# Designing a nanobody against a bacterial HNH/ENDO VII nuclease

The target is a bacterial nuclease of the HNH/ENDO VII superfamily with a conserved WHH motif, or possibly one domain of it.

Target sequence: MRIYGYVFNSNSLVDIFGLMADFPTNVDFTGSPDLFPVTGNQKNIVEIVMTGDRDADFTRAYKEAGISKSEMKGKGYTWHHVHDFDSTTGKTTMQLVTTSPHEAKGSASQFAEHLKVEYDTFEAKMKAYEQGWRKEPKKIKCK

Starting nanobody, numbered sequentially along the chain: QVQLQESGGGLVQPGGSLRLSCAASGTTVSKSYLGWYRQAPGKERELVASITPRGSTKYAESVEGRFTISRDNVKNTLYLQMNSLKPEDTAMYYCRDFFTNSWGQGTQVTVSS

Predicted structure:
């Protein structure tokens, strides 16, 4: 028997005296040197409509940013989902930042709580589709 | 085309207050990601405060508790209320729209006794 799917939220436990701190849900890199240093018409802070899937969200963010996703592989940057999910429109702010050693809760967690799904699952993608935020997700194919 | 114009700067004594305004056109402040930056002589431009489209705010540690960022959706204007001003707050203040990477021309704030 495998115990997959039982995930204890380490951010909640690490936060003993900081258990009362809001930094896991209030992480915002605006003005930070951790933001990707953009050139030309590139952007490191963009707005997307969320999809229920982080990989799809990152693809949308790279398109809005004018930055090649493939050229960014291995460079130590990731997109942060700001804690500003708009449940009516599905919109959130994304920030392209260096990988941080601490975890933060953002709009993916807000999405999951609001729609009562786990982010990065087929169910989350179906919920986003039902809201009109993405096209219908495809079932996994055997290859 | 987005245009941002700051106003409300001036000379003020330490402990005083000012309210800066940033009038926006070509964008809607209630749907924009906006901020105030400042640049003192000989220093790099630094973030002072920001506000997300949903209204979440962030402040530089040096101004937290003294400055308040806000917006008026009817007037399409971003504000920075600055209280308990210190000589270290002396700088040129700029507003910015992060989604369009647009900047205003700045307004000077001078805190001097």
């Amino acid at each position: 028997m495998r115990i997959y799917g039982y995930v204890f939220n380490s951010n909640s436990l690490v936060d003993i005296f900081g258990l009362m701190a809001d930094f896991p849900t209030n992480v915002d890199f605006t003005g930070s040197p951790d933001l990707f240093p953009v050139t030309g018409n590139q952007k490191n802070i963009v707005e997307i409509v969320m999809t229920g899937d982080r990989d799809a969200d990152f693809t949308r963010a790279y398109k809005e940013a004018g930055i090649s996703k493939s050229e960014m592989k291995g460079k130590g940057y990731t997109w942060h989902h700001v804690h500003d999910f708009d449940s009516t429109t599905g919109k959130t702010t994304m920030q392209l930042v260096t990988t941080s050693p601490h975890e933060a809760k953002g709009s993916a967690s807000q999405f999951a709580e609001h729609l009562k799904v786990e982010y990065d699952t087929f169910e989350a993608k179906m919920k986003a589709y039902e809201q009109g935020w993405r096209k219908e997700p495809k079932k996994i194919k055997c290859k | 085309q987005v245009q941002l114009q700051e106003s409300g700067g001036g000379l003020v004594q330490p402990g005083g207050s000012l309210r800066l305004s940033c009038a926006a056109s070509g964008t809607t402040v209630s749907k924009s990601y906006l901020g105030w930056y400042r640049q003192a002589p000989g220093k790099e431009r630094e973030l002072v405060a920001s506000i997300t489209p949903r209204g979440s705010t962030k402040y530089a540690e040096s101004v937290e508790g003294r400055f308040t960022i806000s917006r008026d959706n009817v007037k399409n204007t971003l504000y920075l209320q600055m209280n308990s001003l210190k000589p270290e707050d002396t700088a040129m203040y700029y507003c910015r729209d992060f989604f369009t990477n647009s900047w205003g021309q700045g307004t000077q704030v001078t805190v001097s006794s």

All structures and binding effects here are computed, and however plausible, none has been measured.

## CDR1 and its neighbors at the interface

The first candidate is Y33D+F99Y. The binder's Tyr33, in CDR1, hydrogen-bonds to target Asp28, Thr30 and Gln95 and rests against Thr30, Ile45 and Thr93. Its Phe99, in CDR3, lies along target Ile45, Val46 and Glu47 and makes a backbone hydrogen bond to Lys43. Predicted affinity is far lower, and no reliable binding mode emerges. Aspartate removes a ring and may bring negative charge near target Asp28, while tyrosine adds a hydroxyl that needs room. Either could be responsible.

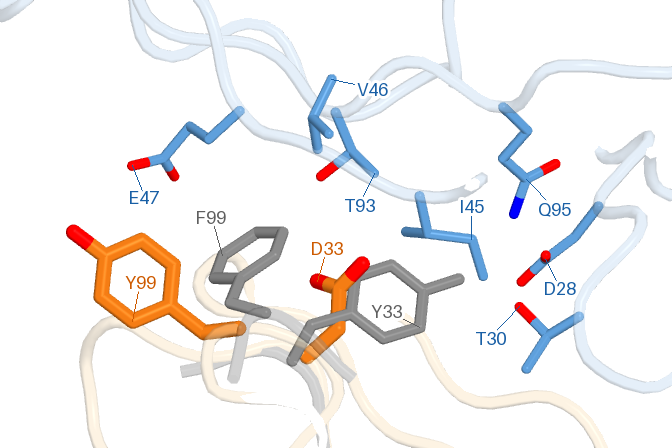
Y33D+F99Y laid onto the earlier pose near target Asp28, Thr30, Ile45 and Glu47, with old side chains gray, new ones orange and target residues blue. Here and below, any dashes link polar atoms that lie close in one sampled model; the description keeps to bonds found in a majority of the models.

K58R alters a CDR2 lysine that leans on target Asp28 and hydrogen-bonds to the backbone of Asp28 and Thr30. The mutation is expected to reduce affinity greatly, and the nanobody can no longer be placed with confidence. Since the positive charge is retained, shape is the likely problem: lysine's compact amino group may fit between backbone carbonyls where arginine's broad, flat guanidinium cannot.

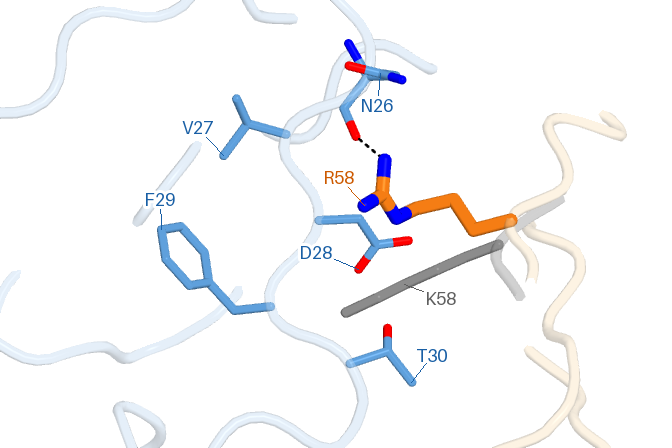
K58R beside target Asp28, Phe29 and Thr30.

Y33L replaces the tyrosine that covers target Thr30, Ile45 and Thr93 with a branched aliphatic residue. This candidate comes out far behind in the prediction, without a dependable model of the complex. Leucine offers neither the aromatic face nor the hydroxyl, so the result does not distinguish their roles.

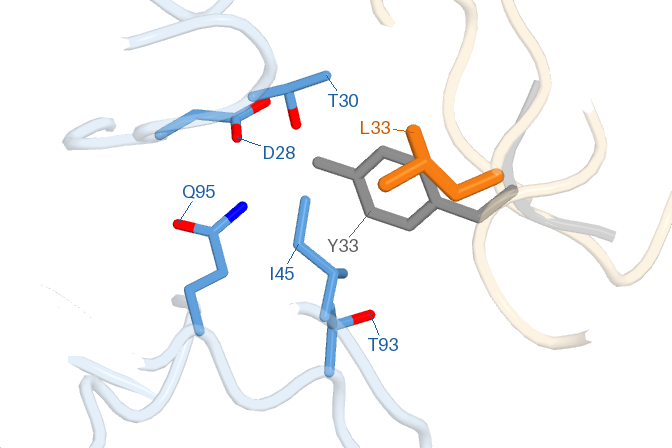
Y33L near target Thr30, Ile45, Thr93 and Gln95.

Y33F removes only the hydroxyl, the group that lets Tyr33 hydrogen-bond to target Asp28, Thr30 and Gln95. The mutation is predicted to be beneficial, and the candidate becomes the incumbent, the design from which further candidates are made. Phe33 retains the contacts with Thr30, Ile45 and Thr93 while giving up the hydrogen bonds. The ring therefore seems to be what matters. A buried hydroxyl must shed its water, and its bonds here may not repay that cost.

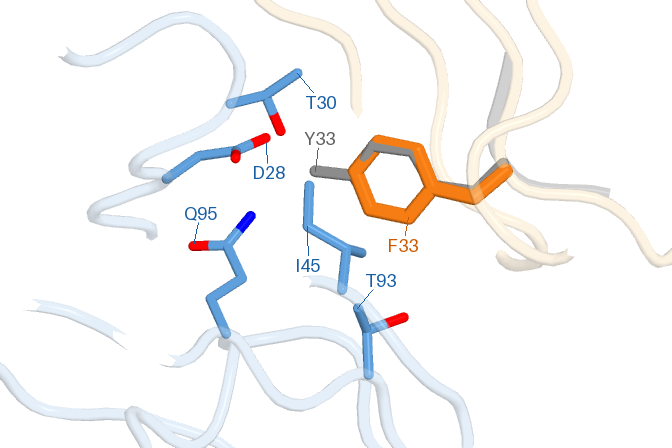
Y33F among target Asp28, Thr30, Ile45, Thr93 and Gln95.

F33N puts a small amide in place of the ring resting on target Thr30, Ile45 and Thr93. The candidate is markedly inferior by the score and has no well-defined placement on the target. Asparagine is probably too short and too polar to cover the methyl groups that these threonines and the isoleucine present.

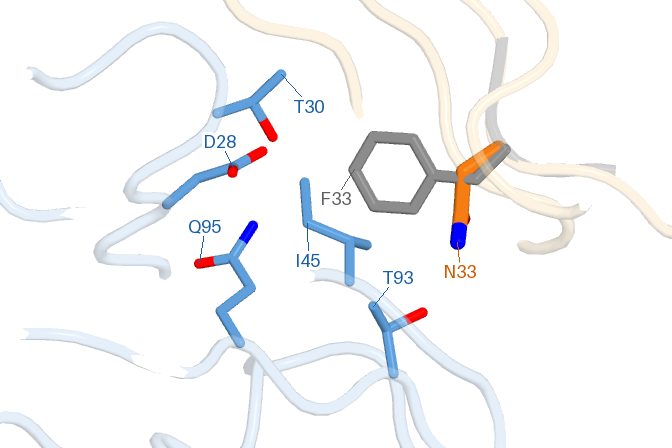
F33N laid onto the earlier pose, facing target Thr30, Ile45 and Thr93.

## CDR3 and the target's Gln42–Glu47 segment

F99W enlarges the binder ring that lies along the target strand of Ile45, Val46 and Glu47. Predicted affinity is much lower, and the model finds no convincing complex. Aromatic character alone is not enough. The larger indole may fail to fit while the neighboring backbone stays within hydrogen-bonding reach of target Lys43.

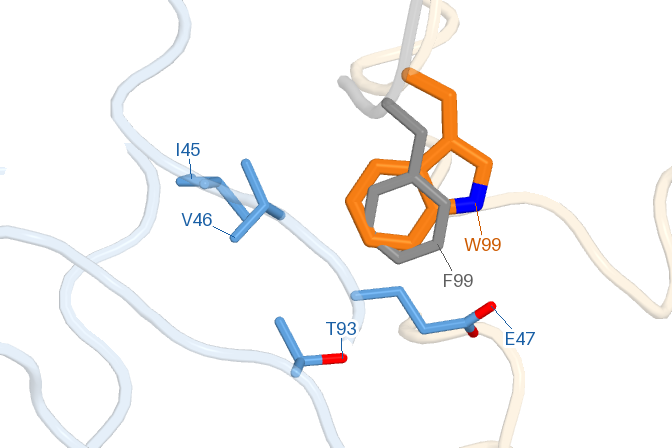
F99W against target Ile45, Val46 and Glu47.

P53T+N101Q changes two lightly engaged binder residues. Pro53, in CDR2, grazes target Glu47, Asp84 and Thr93, and Asn101, in CDR3, brushes Gln42. The pair comes out behind in the prediction. Thr53 hydrogen-bonds to target Asp84, and Gln101 reaches Lys43. However, the binder's Arg54 loses its salt bridge to Glu47 and trades a backbone hydrogen bond with Asp84 for one with Phe85, while its Phe33 loses contact with Ile45. Removing proline may let CDR2 shift, although this candidate cannot separate the two mutations.

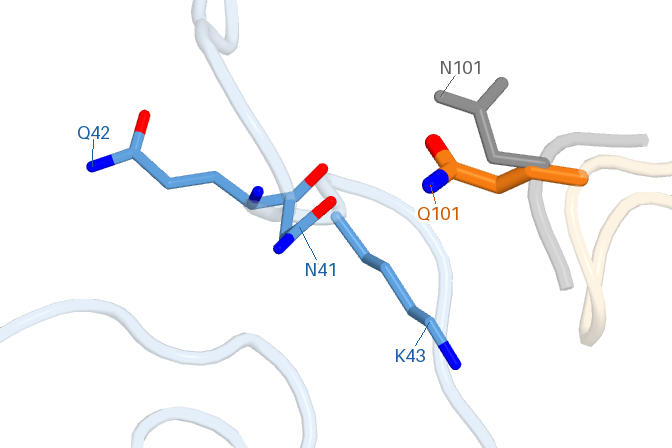
The N101Q part of the candidate, near target Asn41, Gln42 and Lys43.

F99K substitutes a flexible, charged chain for the ring beside target Ile45, Val46 and Glu47. It is predicted to be strongly deleterious, leaving the binding mode unresolved. Lysine might in principle pair with Glu47, but this site seems to need a flat nonpolar surface more than a complementary charge. The incumbent keeps Phe99.

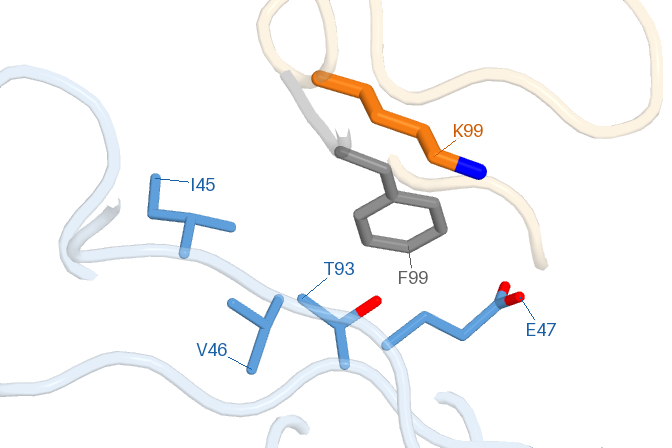
F99K near target Ile45, Val46 and Glu47.

## CDR2 and the edges of the interface

S56K lengthens a CDR2 residue that has no consistent contact with the target. The mutation is expected to enhance affinity, and it joins Y33F in the incumbent. Lys56 hydrogen-bonds to the backbone of target Thr25 and to both the backbone and side chain of His83. Nearby, the binder's Thr52 now touches and hydrogen-bonds to Asp84, and its Arg54 gains contact with Thr92. Lysine probably spans a gap that serine cannot, and its charge suits a target loop carrying Asp84 and Asp86.

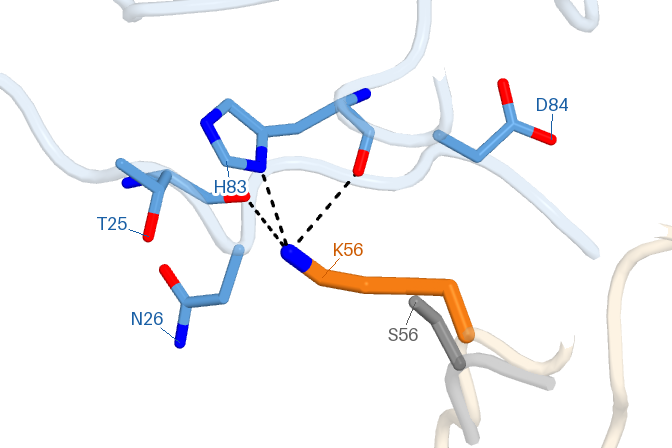
S56K near target Thr25, His83 and Asp84.

N101Q is now tested alone, at a CDR3 position that makes no lasting target contact in the incumbent. Predicted affinity is essentially unchanged, so Asn101 stays. Gln101 does hydrogen-bond to the backbone of target Gln42, but an exposed bond may merely replace one with water. This result also points to P53T as the likelier liability in the earlier pair, with the caveat that the incumbent has since changed.

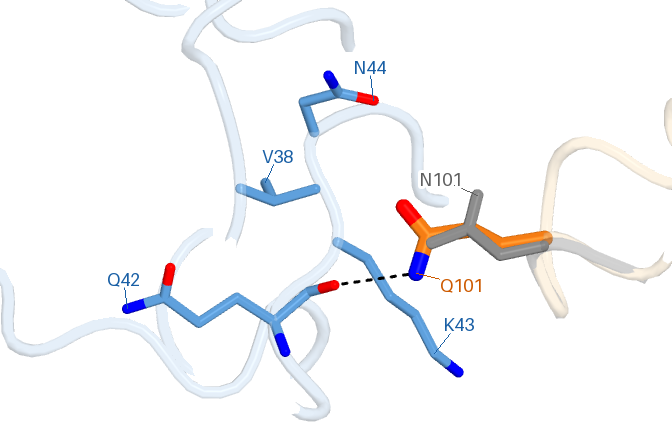
N101Q near target Gln42 and Lys43, with the old binder laid onto the new pose.

R54T shortens a heavily engaged CDR2 residue. Arg54 forms salt bridges with target Glu47 and Asp84, hydrogen-bonds to Thr93 and the Asp84 backbone, and lies against Asp84, Asp86, Lys91 and Thr92. The candidate is inferior by the score. Thr54 still touches Asp84 and Asp86 but makes none of the polar interactions, and the binder's Thr52 loses its hydrogen bond to Asp84. A short, neutral side chain apparently cannot link these acidic groups as arginine does.

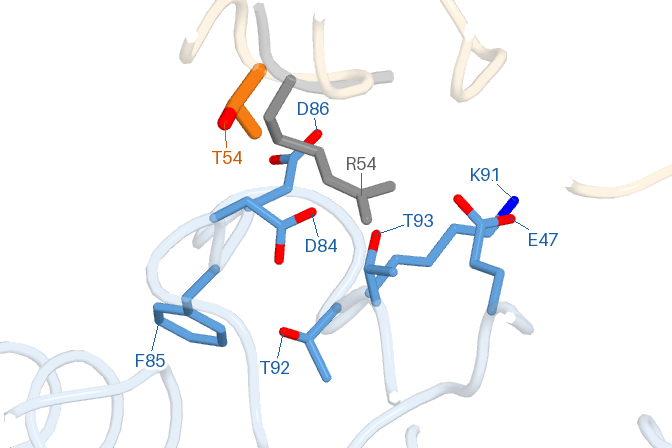
R54T among target Glu47, Asp84, Asp86 and Thr93.

## Around the target's Thr30 and Ile45

T57I+F98L combines a mutation at binder Thr57, a CDR2 residue that stays largely clear of the target, with one at Phe98, whose CDR3 ring rests on target Thr30 and Ile45. Predicted affinity is higher, and both mutations enter the incumbent. Ile57 is likewise disengaged, and Leu98 only skims Thr30 and Ile45, so the contacts do not explain the gain. Isoleucine might steady the local backbone, or leucine might relieve crowding, but neither can be credited individually.

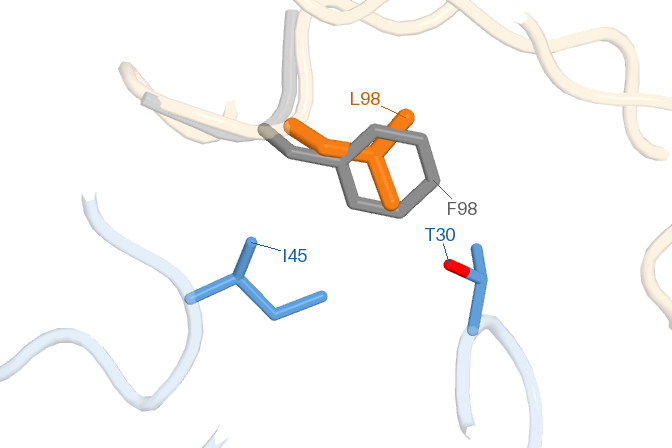
The F98L part of the candidate, beside target Thr30 and Ile45.

F33L returns to the CDR1 ring that covers target Thr30, Ile45 and Thr93. The mutation is expected to reduce affinity. Leu33 keeps only glancing contact with those residues, suggesting that it is too small to fill the space. The setback is milder than with Y33L, perhaps because the mutations acquired since then help hold the complex together. Both results favor an aromatic ring here.

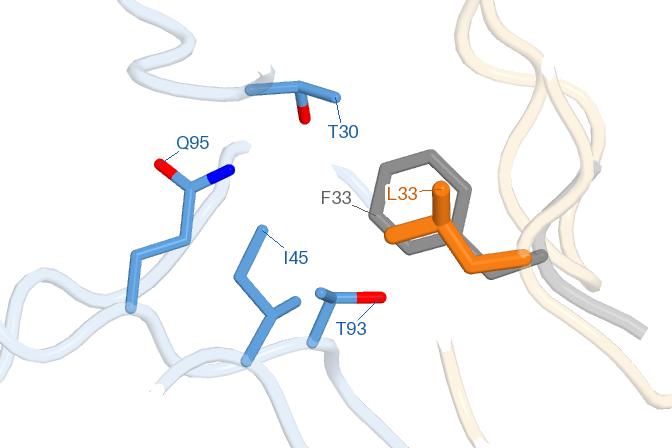
F33L facing target Thr30, Ile45 and Thr93.

## The target's Asp84 loop and the opposite rim

P53Y introduces a large ring where the binder's proline makes only light contact with target Glu47 and Thr93. The candidate comes out well behind in the prediction, with no trustworthy docking arrangement. Sparse contact need not mean spare room. Tyrosine may crowd the site, and, as with P53T, the loss of proline may disturb the turn that positions the binder's Arg54.

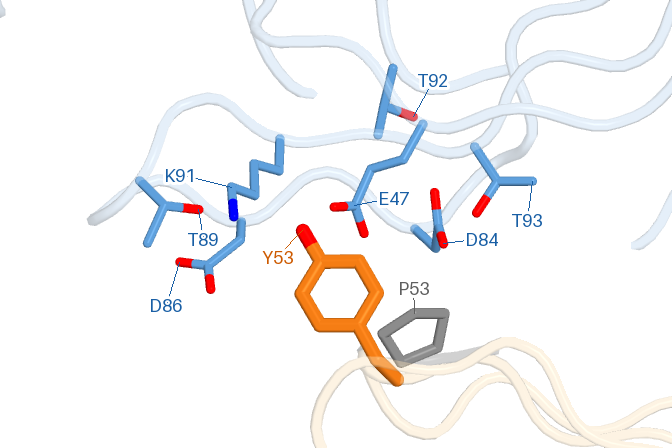
P53Y laid onto the earlier pose, near target Glu47, Asp84 and Thr93.

T52S removes a methyl group from the CDR2 threonine that touches and hydrogen-bonds to target Asp84. It is predicted to be deleterious. Ser52 preserves the hydrogen bond but not the close packing. The binder's Arg54 also fits less closely against Glu47, although its Lys56 picks up a bond to the His83 backbone. The methyl group probably fills a small space and helps keep the loop in position.

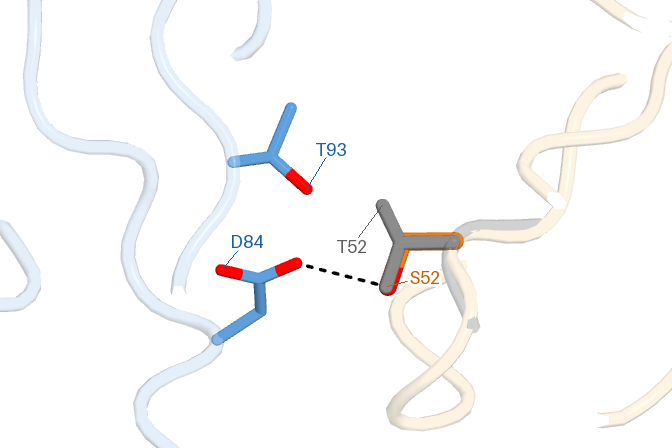
T52S beside target Asp84 and Thr93.

R54Y+L98G replaces both the binder arginine that bridges target Glu47 and Asp84 and the leucine that skims Thr30 and Ile45. Predicted affinity falls sharply, and no credible complex is obtained. Tyrosine cannot form salt bridges, so R54T offers a precedent for some loss. Glycine also removes a side chain and may loosen CDR3, and the share due to each mutation is unknown.

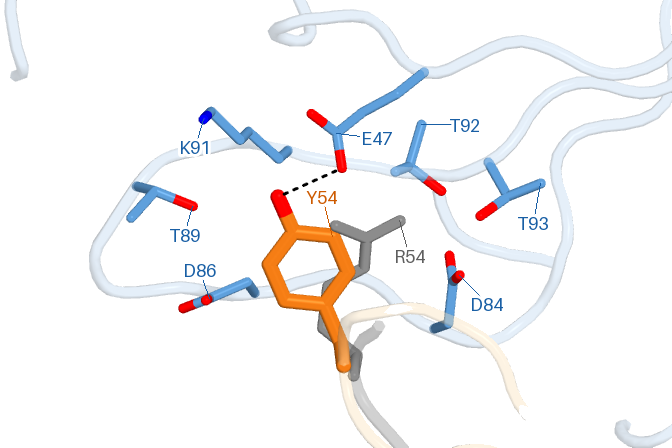
The R54Y part of the candidate, near target Glu47, Asp84, Asp86 and Thr93.

N101L makes a nonpolar residue of the CDR3 asparagine, which at most brushes target Gln42. The mutation is predicted to be neutral and is not retained. Leu101 settles against target Lys43 with no evident benefit. Since glutamine and leucine each add a contact without changing the outcome, this peripheral position probably contributes little.

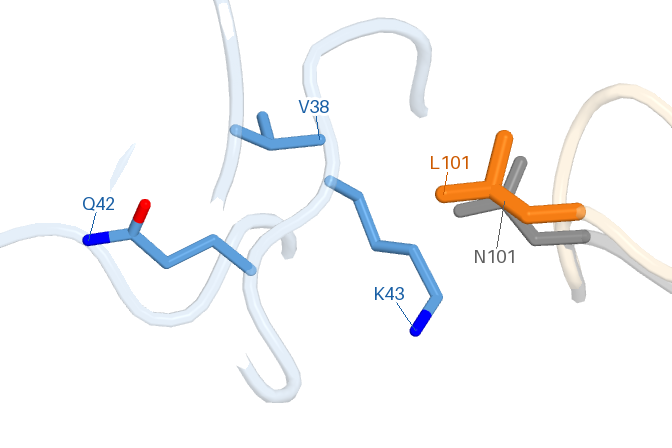
N101L near target Val38, Gln42 and Lys43.

## The interface as a whole

The best design carries Y33F+S56K+T57I+F98L. It comes out far ahead of the starting nanobody in the prediction, and its interface is modelled with confidence.

Final sequence: QVQLQESGGGLVQPGGSLRLSCAASGTTVSKSFLGWYRQAPGKERELVASITPRGKIKYAESVEGRFTISRDNVKNTLYLQMNSLKPEDTAMYYCRDLFTNSWGQGTQVTVSS

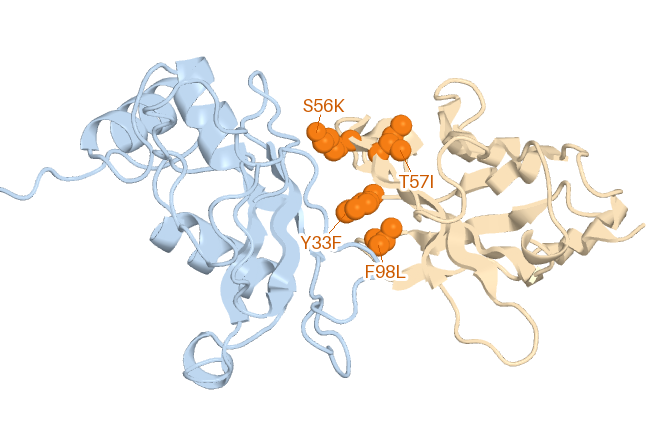
The final complex, with the target pale blue, the binder pale orange and side chains that differ from the start shown as orange spheres.

On the target's nonpolar surface, the predictions favor phenylalanine at binder position 33, covering Thr30, Ile45 and Thr93, and at position 99, along Ile45 to Glu47. Smaller or more polar residues at 33 fare less well, as do bulkier or charged ones at 99. The binder's framework Leu47 also touches target Thr30 but is untested.

On the polar surface, the predictions favor long, positively charged CDR2 side chains. Arg54 links target Glu47 and Asp84, Lys56 reaches Thr25 and His83, and Lys58 meets the backbone of Asp28 and Thr30, where arginine is a poor substitute. The binder's Thr52 and Pro53 are best kept, probably because they support this arrangement. Ile57 and Leu98 are favored as a pair, while position 101 appears tolerant.

The changes to avoid are those that remove or enlarge the rings at 33 and 99, neutralize position 54 or add bulk at 53. Throughout, the predictions reward side chains that fit their site, and an extra hydrogen bond alone does not ensure a better design.